Biochemist: The target is a hydrogenase maturation protease from unclassified Theionarchaea, possibly just one domain of it.

Target sequence: MAGKRNQGSRKENQIKEKEKDKSILVLGIGNPILTDDAVGILVVRELHNIDADVEEAAIGGMSLLDLILGYDTVIIVDAVKSPSKEKGRKSNEKGKGKKMPGTVSILQEHEIKRALHASSTHDVSFSEALELGRNLFPDEMPSTIIVIGIEVQDTETFSEIPTEPVRNAIPEAARMITELAETLRSHP

Starting minibinder: QPSIQFMIKKIIKLLKQIIKAAQSPDDDEDKRKKLAELIDILKFLIKQIKSIVRNRKKRRRKRRKSN

This is the structural model for those sequences.
């Protein structure tokens, strides 16, 4: 085999093989008894015919490493809060775009701190857990991590039913995740 | 099945012990011996986690082929 296998490009064949065997995890994070805080979990429960593993988690931090090691791509679904909703404090975060409850978006790296559970700091923050994982397990860490946020308005009321705008966002988020997973398998 | 989260907690505790031993006023030979023991344990735990991840990947590939 002196160099070429066939008429097709070897690089194109390698890319197609990686895409076919790519392992994808969709991870919903939340608390199912605190109204909108359940949204990440409820979204992933709506994923019925996705070519990905689907898992639920209650909290972030170091427990996320247990779930994500060994996957090529991880899609995290979590609630996000507007900074102006801080309890007992005046908000001094002017100039930030406020998103309405029920808005579904892919979070940029600087926005991940707004994710309620992925950014949680029980023992170690999400960013610290990722840094530790990359240092200790560079070959086992996902090459792609995507965080999908759903803007929430009530995470303190004791209820298994989200508020209406958040509840209406669940099917939209599930469709977005399904399409995203299909796109990631088709395109590098 | 062993939990990677549990082993990572052990790794963090072990890293703290390594830092403490490195900062100890003990004799250099005793310090070197203690550090070598702790580092060997650290390497073992990392290897175990990698093995668990590898086995999980194998199970996922078999399940996908069965479907």
């Amino acid at each position: 085999m002196a160099g070429k296998r066939n008429q097709g490009s070897r690089k194109e064949n390698q890319i197609k093989e990686k895409e076919k065997d790519k392992s994808i995890l969709v991870l919903g994070i939340g608390n199912p008894i605190l109204t909108d805080d359940a949204v990440g979990i409820l979204v992933v429960r709506e994923l019925h015919n996705i070519d990905a593993d689907v898992e639920e988690a209650a909290i972030g931090g170091m427990s996320l490493l247990d779930l994500i090691l060994g996957y090529d791509t991880v899609i995290i679904v979590d609630a996000v809060k507007s900074p102006s909703k801080e309890k007992g404090r005046k908000s001094n975060e002017k100039g930030k775009g406020k998103k309405m409850p029920g808005t579904v978006s892919i979070l940029q790296e600087h926005e991940i701190k707004r994710a309620l559970h992925a950014s949680s700091t029980h023992d170690v923050s999400f960013s610290e857990a990722l840094e530790l994982g990359r240092n200790l397990f560079p070959d086992e860490m996902p090459s792609t991590i995507i965080v999908i946020g759903i803007e929430v308005q009530d995470t303190e009321t004791f209820s298994e039913i989200p508020t209406e705008p958040v509840r209406n966002a669940i099917p939209e988020a599930a469709r977005m995740i399904t399409e995203l997973a299909e796109t990631l398998r088709s395109h590098p | 099945q062993p939990s990677i989260q549990f082993m990572i907690k052990k790794i963090i505790k072990l890293l703290k012990q390594i830092i403490k031993a490195a900062q100890s006023p003990d004799d250099d030979e005793d310090k070197r011996k203690k550090l070598a023991e702790l580092i060997d344990i650290l390497k073992f735990l990392i290897k175990q986690i990698k093995s668990i991840v590898r086995n999980r990947k194998k199970r996922r590939r078999k399940r996908r082929k069965s479907n």

Structural biologist: Every structure and every change in binding here is a computer prediction, not a measurement.

Biochemist: Take I4Y+K9H, in the binder's first helix. I4 rests against the target's D66, while K9 has no lasting contact. Is this variant predicted to bind worse than its parent, the starting design?

Structural biologist: Yes, far worse, with no reliable placement on the target. Tyrosine may be too bulky there, but the two edits can't be separated.

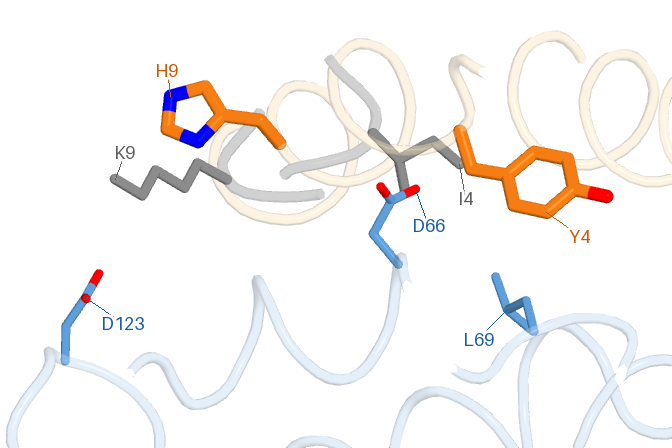
I4Y+K9H near target D66, L69 and D123, with old side chains gray, new ones orange and target residues blue. Dashes in these pictures mark polar contacts in a single prediction; only those that persist from model to model count as bonds in the text.

Biochemist: I4E alone changes that same neighbor of target D66. Stronger predicted binder, weaker, or no change?

Structural biologist: Much weaker, and the binding mode is uncertain. A carboxylate beside an aspartate plausibly brings repulsion while removing nonpolar contact.

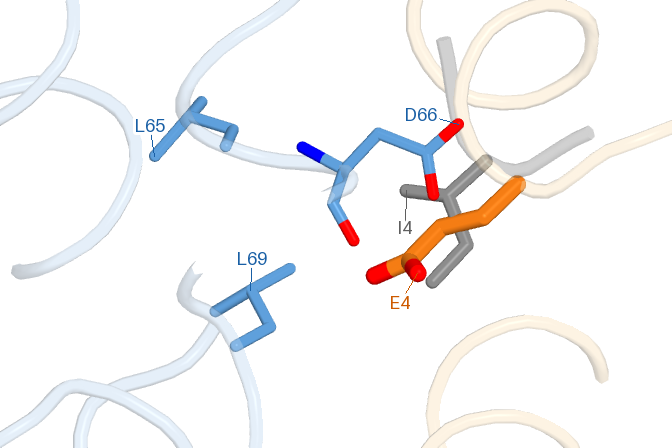
I4E laid onto the parent's pose, near target L65, D66 and L69.

Biochemist: I4A+K50R pairs that position with K50, which lies in the second helix against target E140. Does the modelled binder attach better?

Structural biologist: No, far less well, with no convincing pose. Arginine keeps the charge, so I suspect the alanine, though it isn't isolated. Position 4 may need isoleucine's particular size and shape.

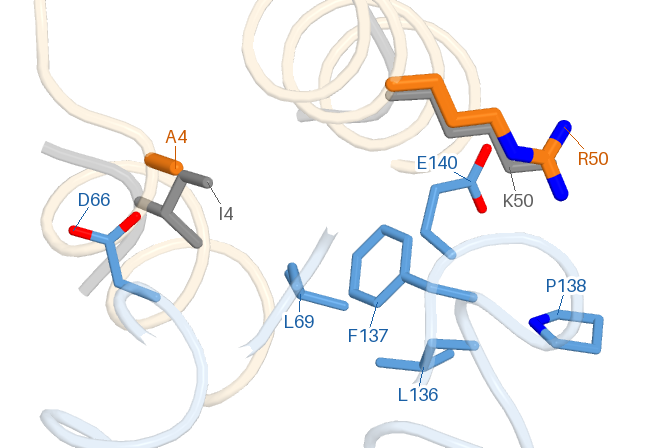
I4A+K50R near target D66, L69, F137 and E140.

Biochemist: R64, late in the second helix, forms a salt bridge with target D51 but sits near the like-charged target R185. Is R64Y predicted to be worse?

Structural biologist: Yes, worse, and its position is unresolved. The salt bridge may be worth more than relief from the repulsion.

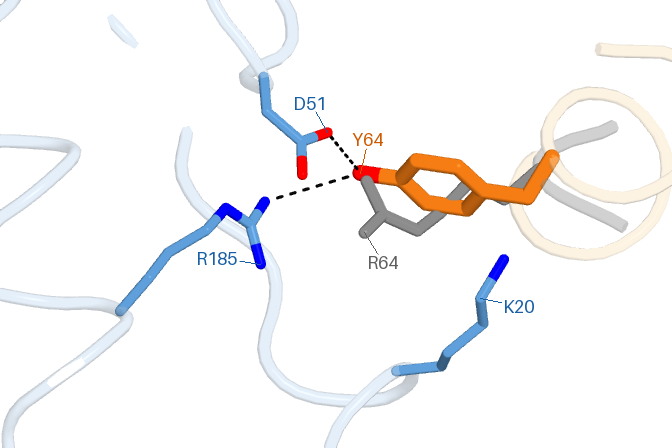
R64Y near target K20, D51 and R185.

Biochemist: In I11Q+V53I, the old I11 grazes target L136 and F137, and V53 meets target L69 and E140. Which way does predicted binding go?

Structural biologist: Far weaker, without a dependable pose. Glutamine could disturb a nonpolar helix face, or isoleucine could crowd a snug site.

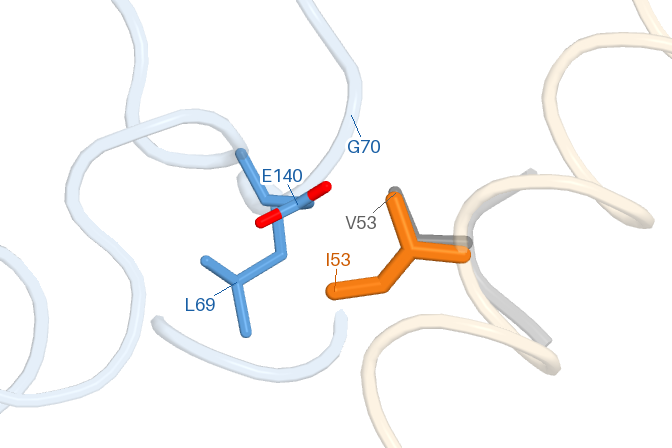
V53I near target L69, G70 and E140.

Biochemist: Consider I46S+R56N in the second helix. I46 leans on target F137, and R56 holds target D66 by a salt bridge and a backbone hydrogen bond. Is attachment expected to improve?

Structural biologist: No, it falls sharply, and no clear complex emerges. Serine offers little to an aromatic ring, and asparagine lacks arginine's charge and reach.

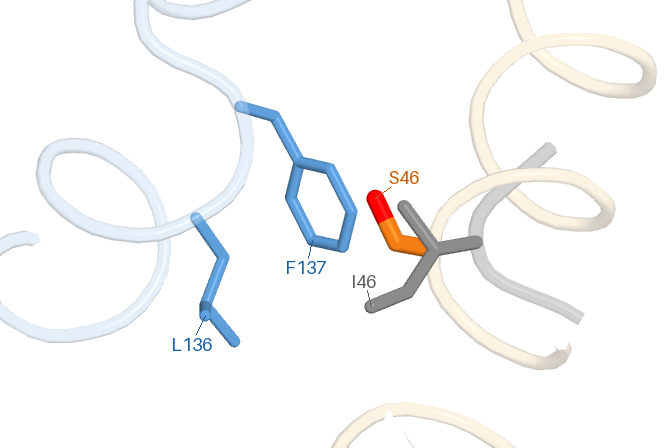
I46S near target L136 and F137.

Biochemist: I46T+R56Q alters the same contacts with target F137 and D66. Is it computed to be worse than the parent?

Structural biologist: Yes, far worse, again with uncertain placement. These slightly larger polar residues presumably replace neither the greasy contact nor the salt bridge, though I can't apportion the loss.

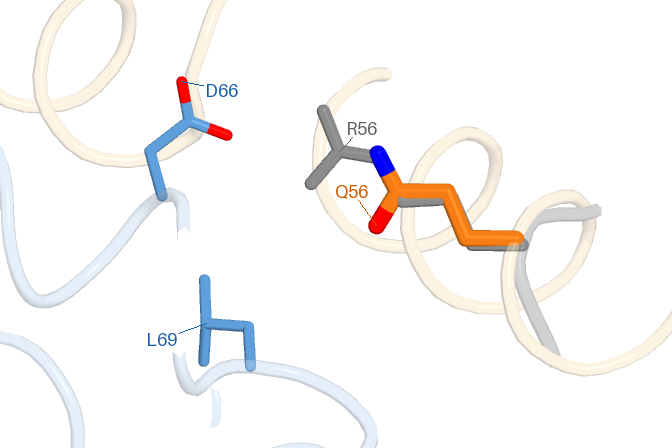
R56Q laid onto the parent's pose, near target D66 and L69.

Biochemist: I46Y+R60Y changes that partner of target F137 along with R60, which hydrogen-bonds to the backbone of target G70 and lies against target Y71. Stronger, weaker or unchanged in the model?

Structural biologist: Weaker, with no trustworthy pose. Aromatic neighbors apparently don't guarantee that tyrosine fits, but either edit could be responsible.

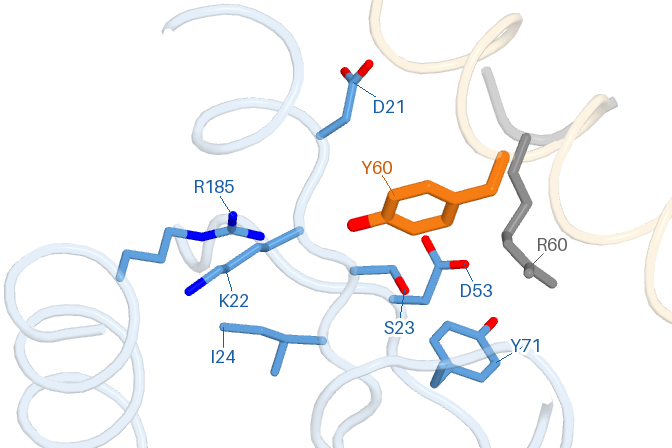
R60Y near target S23, D53 and Y71.

Biochemist: With K50R+R60E, the old residues contact target E140, and target G70 and Y71, respectively. Does predicted attachment improve?

Structural biologist: No, it is much poorer, and the pose is unsettled. Glutamate cannot donate arginine's hydrogen bond and may repel the nearby target D53. K50R's own effect remains unknown.

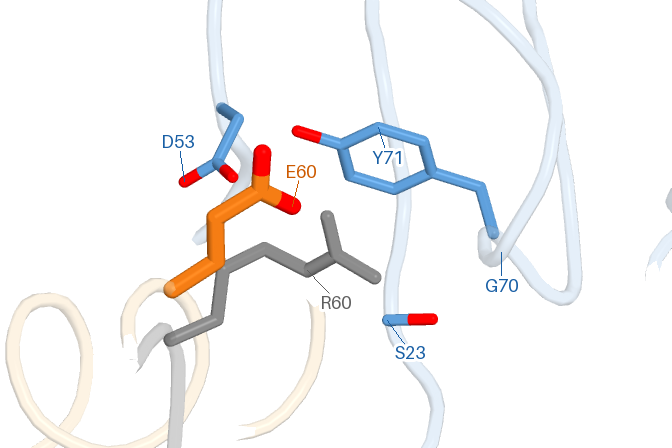
R60E laid onto the parent's pose, near target S23, D53, G70 and Y71.

Biochemist: Q5, in the first helix, touches target S63. Is Q5K predicted to be worse?

Structural biologist: No, they're comparable, so the parent stays. Lysine touches target D66 instead, without a salt bridge, perhaps just trading one contact for another.

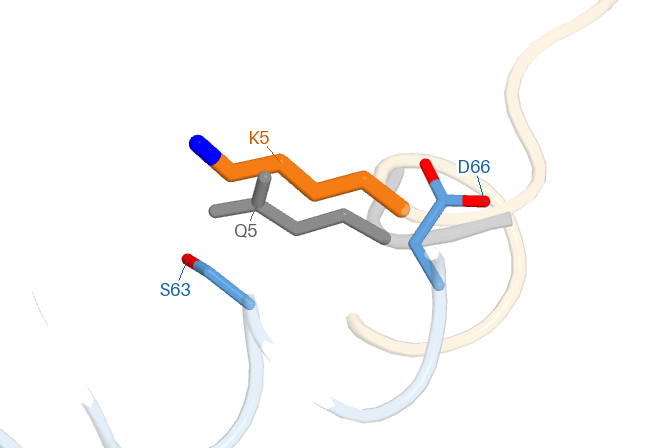
Q5K near target S63 and D66.

Biochemist: K50Y changes only the residue against target E140. How would you class its predicted binding?

Structural biologist: Far weaker, with no well-defined placement. A flexible, positive side chain probably suits that acidic neighbor better than a rigid ring.

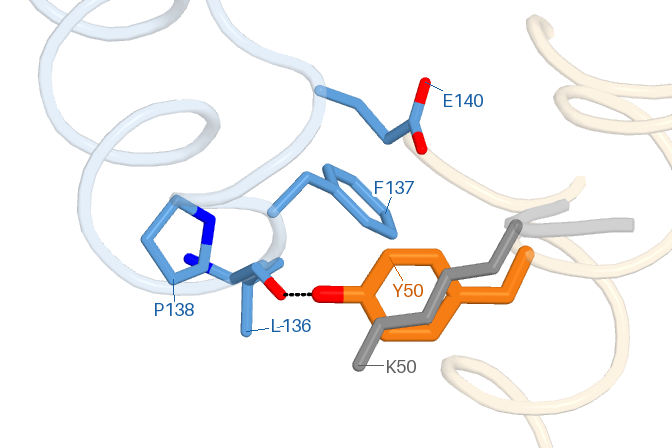
K50Y near target L136, F137, P138 and E140.

Biochemist: I12, in the first helix, nestles against target M62 and L132. Does I12W attach better in the model?

Structural biologist: Yes, far better, and it becomes the parent. Tryptophan keeps target L132 and reaches V124 in place of M62, while binder R64 gains a hydrogen bond to the backbone of target K20. The large ring probably covers more of this hydrophobic patch.

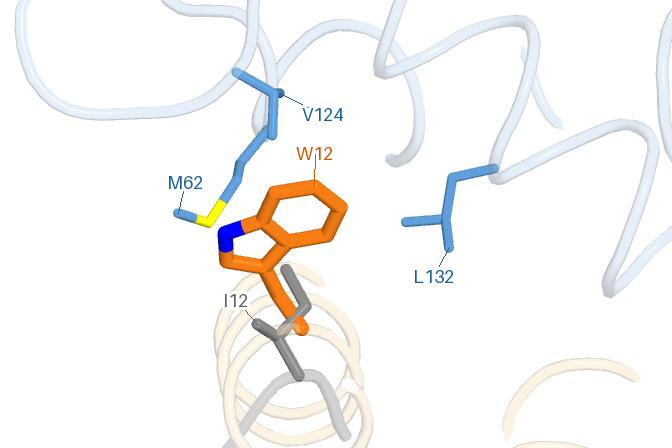
I12W near target M62, V124 and L132.

Biochemist: Now R60W+R63Y. In this parent both arginines form salt bridges with target D53, and R60 also hydrogen-bonds to target Y71 and the G70 backbone. Is the variant predicted to be worse?

Structural biologist: Yes, far worse. W60 touches only target S23, and Y63 finds no steady partner. Hydrogen bonds from binder S3 to target D66 and from binder R64 to target K20 also vanish. Losing the charge pairs likely loosens the whole interface.

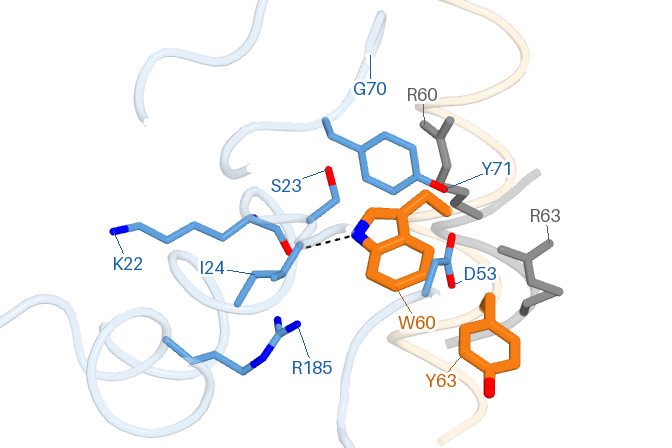
R60W+R63Y near target S23, D53, G70 and Y71.

Biochemist: In I8L+D28E, the first helix's I8 contacts target L65 and D66, while D28 in the second has no stable target contact. Stronger, weaker or unchanged, as predicted?

Structural biologist: Stronger, and both edits carry forward. L8 keeps those contacts and adds target M62 and F137, while E28 stays unengaged. Leucine's different branching may fit better, although it isn't tested alone.

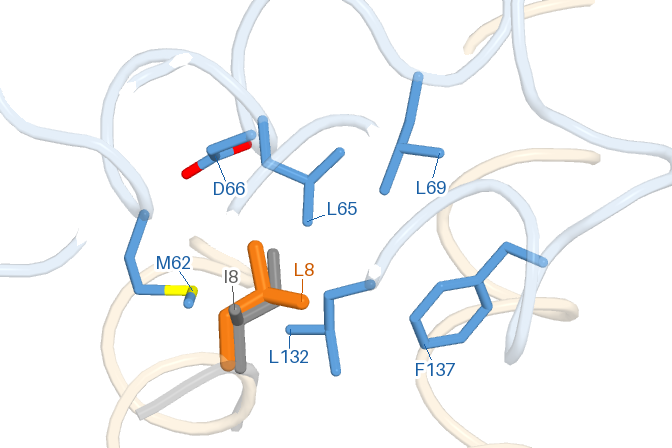
I8L near target M62, L65, D66 and F137.

Biochemist: Take Q5R+S66L. Q5 now touches target S63 and D66, with a backbone hydrogen bond to D66, and binder S66 has no persistent contact. Is attachment expected to improve?

Structural biologist: Yes, it attaches better in the model, and both edits are kept. R5 retains the backbone bond, hydrogen-bonds to target S63 and reaches target M62, while L66 stays clear. Since lysine made little difference in the earlier parent, arginine's reach and hydrogen bonding may matter more than charge, though L66 could contribute.

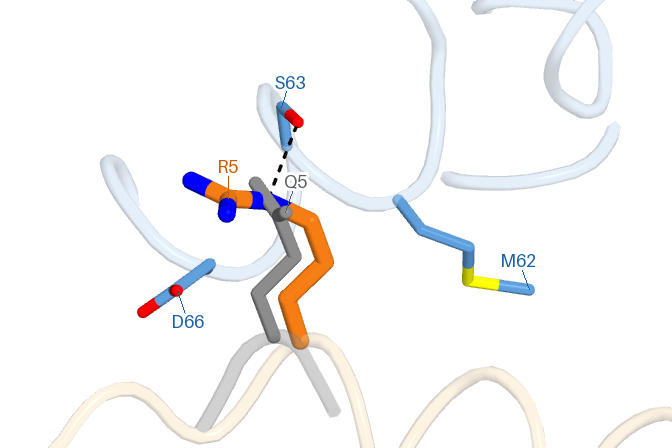
Q5R near target M62, S63 and D66.

Biochemist: Which design is best overall?

Structural biologist: That one, carrying Q5R+I8L+I12W+D28E+S66L. It has a confidently modelled interface and is predicted to bind far better than the start.

Final sequence: QPSIRFMLKKIWKLLKQIIKAAQSPDDEEDKRKKLAELIDILKFLIKQIKSIVRNRKKRRRKRRKLN

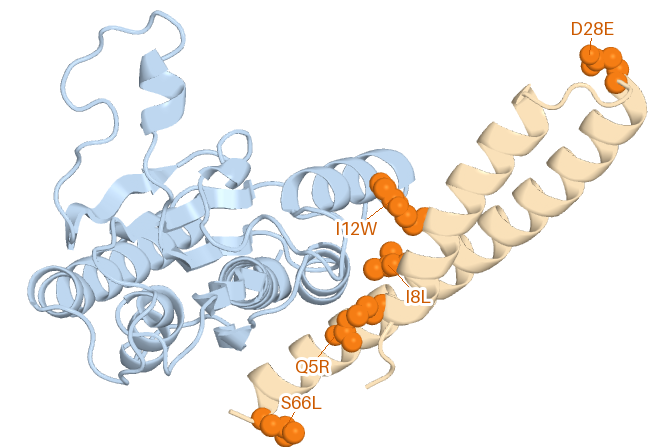
The final complex, with the target pale blue, the binder pale orange and side chains that differ from the start as orange spheres.

Biochemist: So what does this target want from a binder?

Structural biologist: The predictions favor nonpolar side chains on the first helix: isoleucine at 4 against target D66, leucine at 8 among target M62, L65 and F137, and, most clearly, tryptophan at 12 by target V124 and L132. Arginine at 5 appears to suit target S63.

On the second helix, they favor keeping I46 and I49 on target F137, V53 on target L69 and K50 by target E140. Arginines supply the salt bridges: R56 to target D66, R60 and R63 to target D53, and R64 to target D51. Position 49 is untested, and 46, 53, 56, 60 and 63 change only in pairs, so those preferences are less certain.

The predictions argue against an acid at 4 or 60, small polar residues at 46, and aromatic or neutral replacements for the second helix's positive contact residues.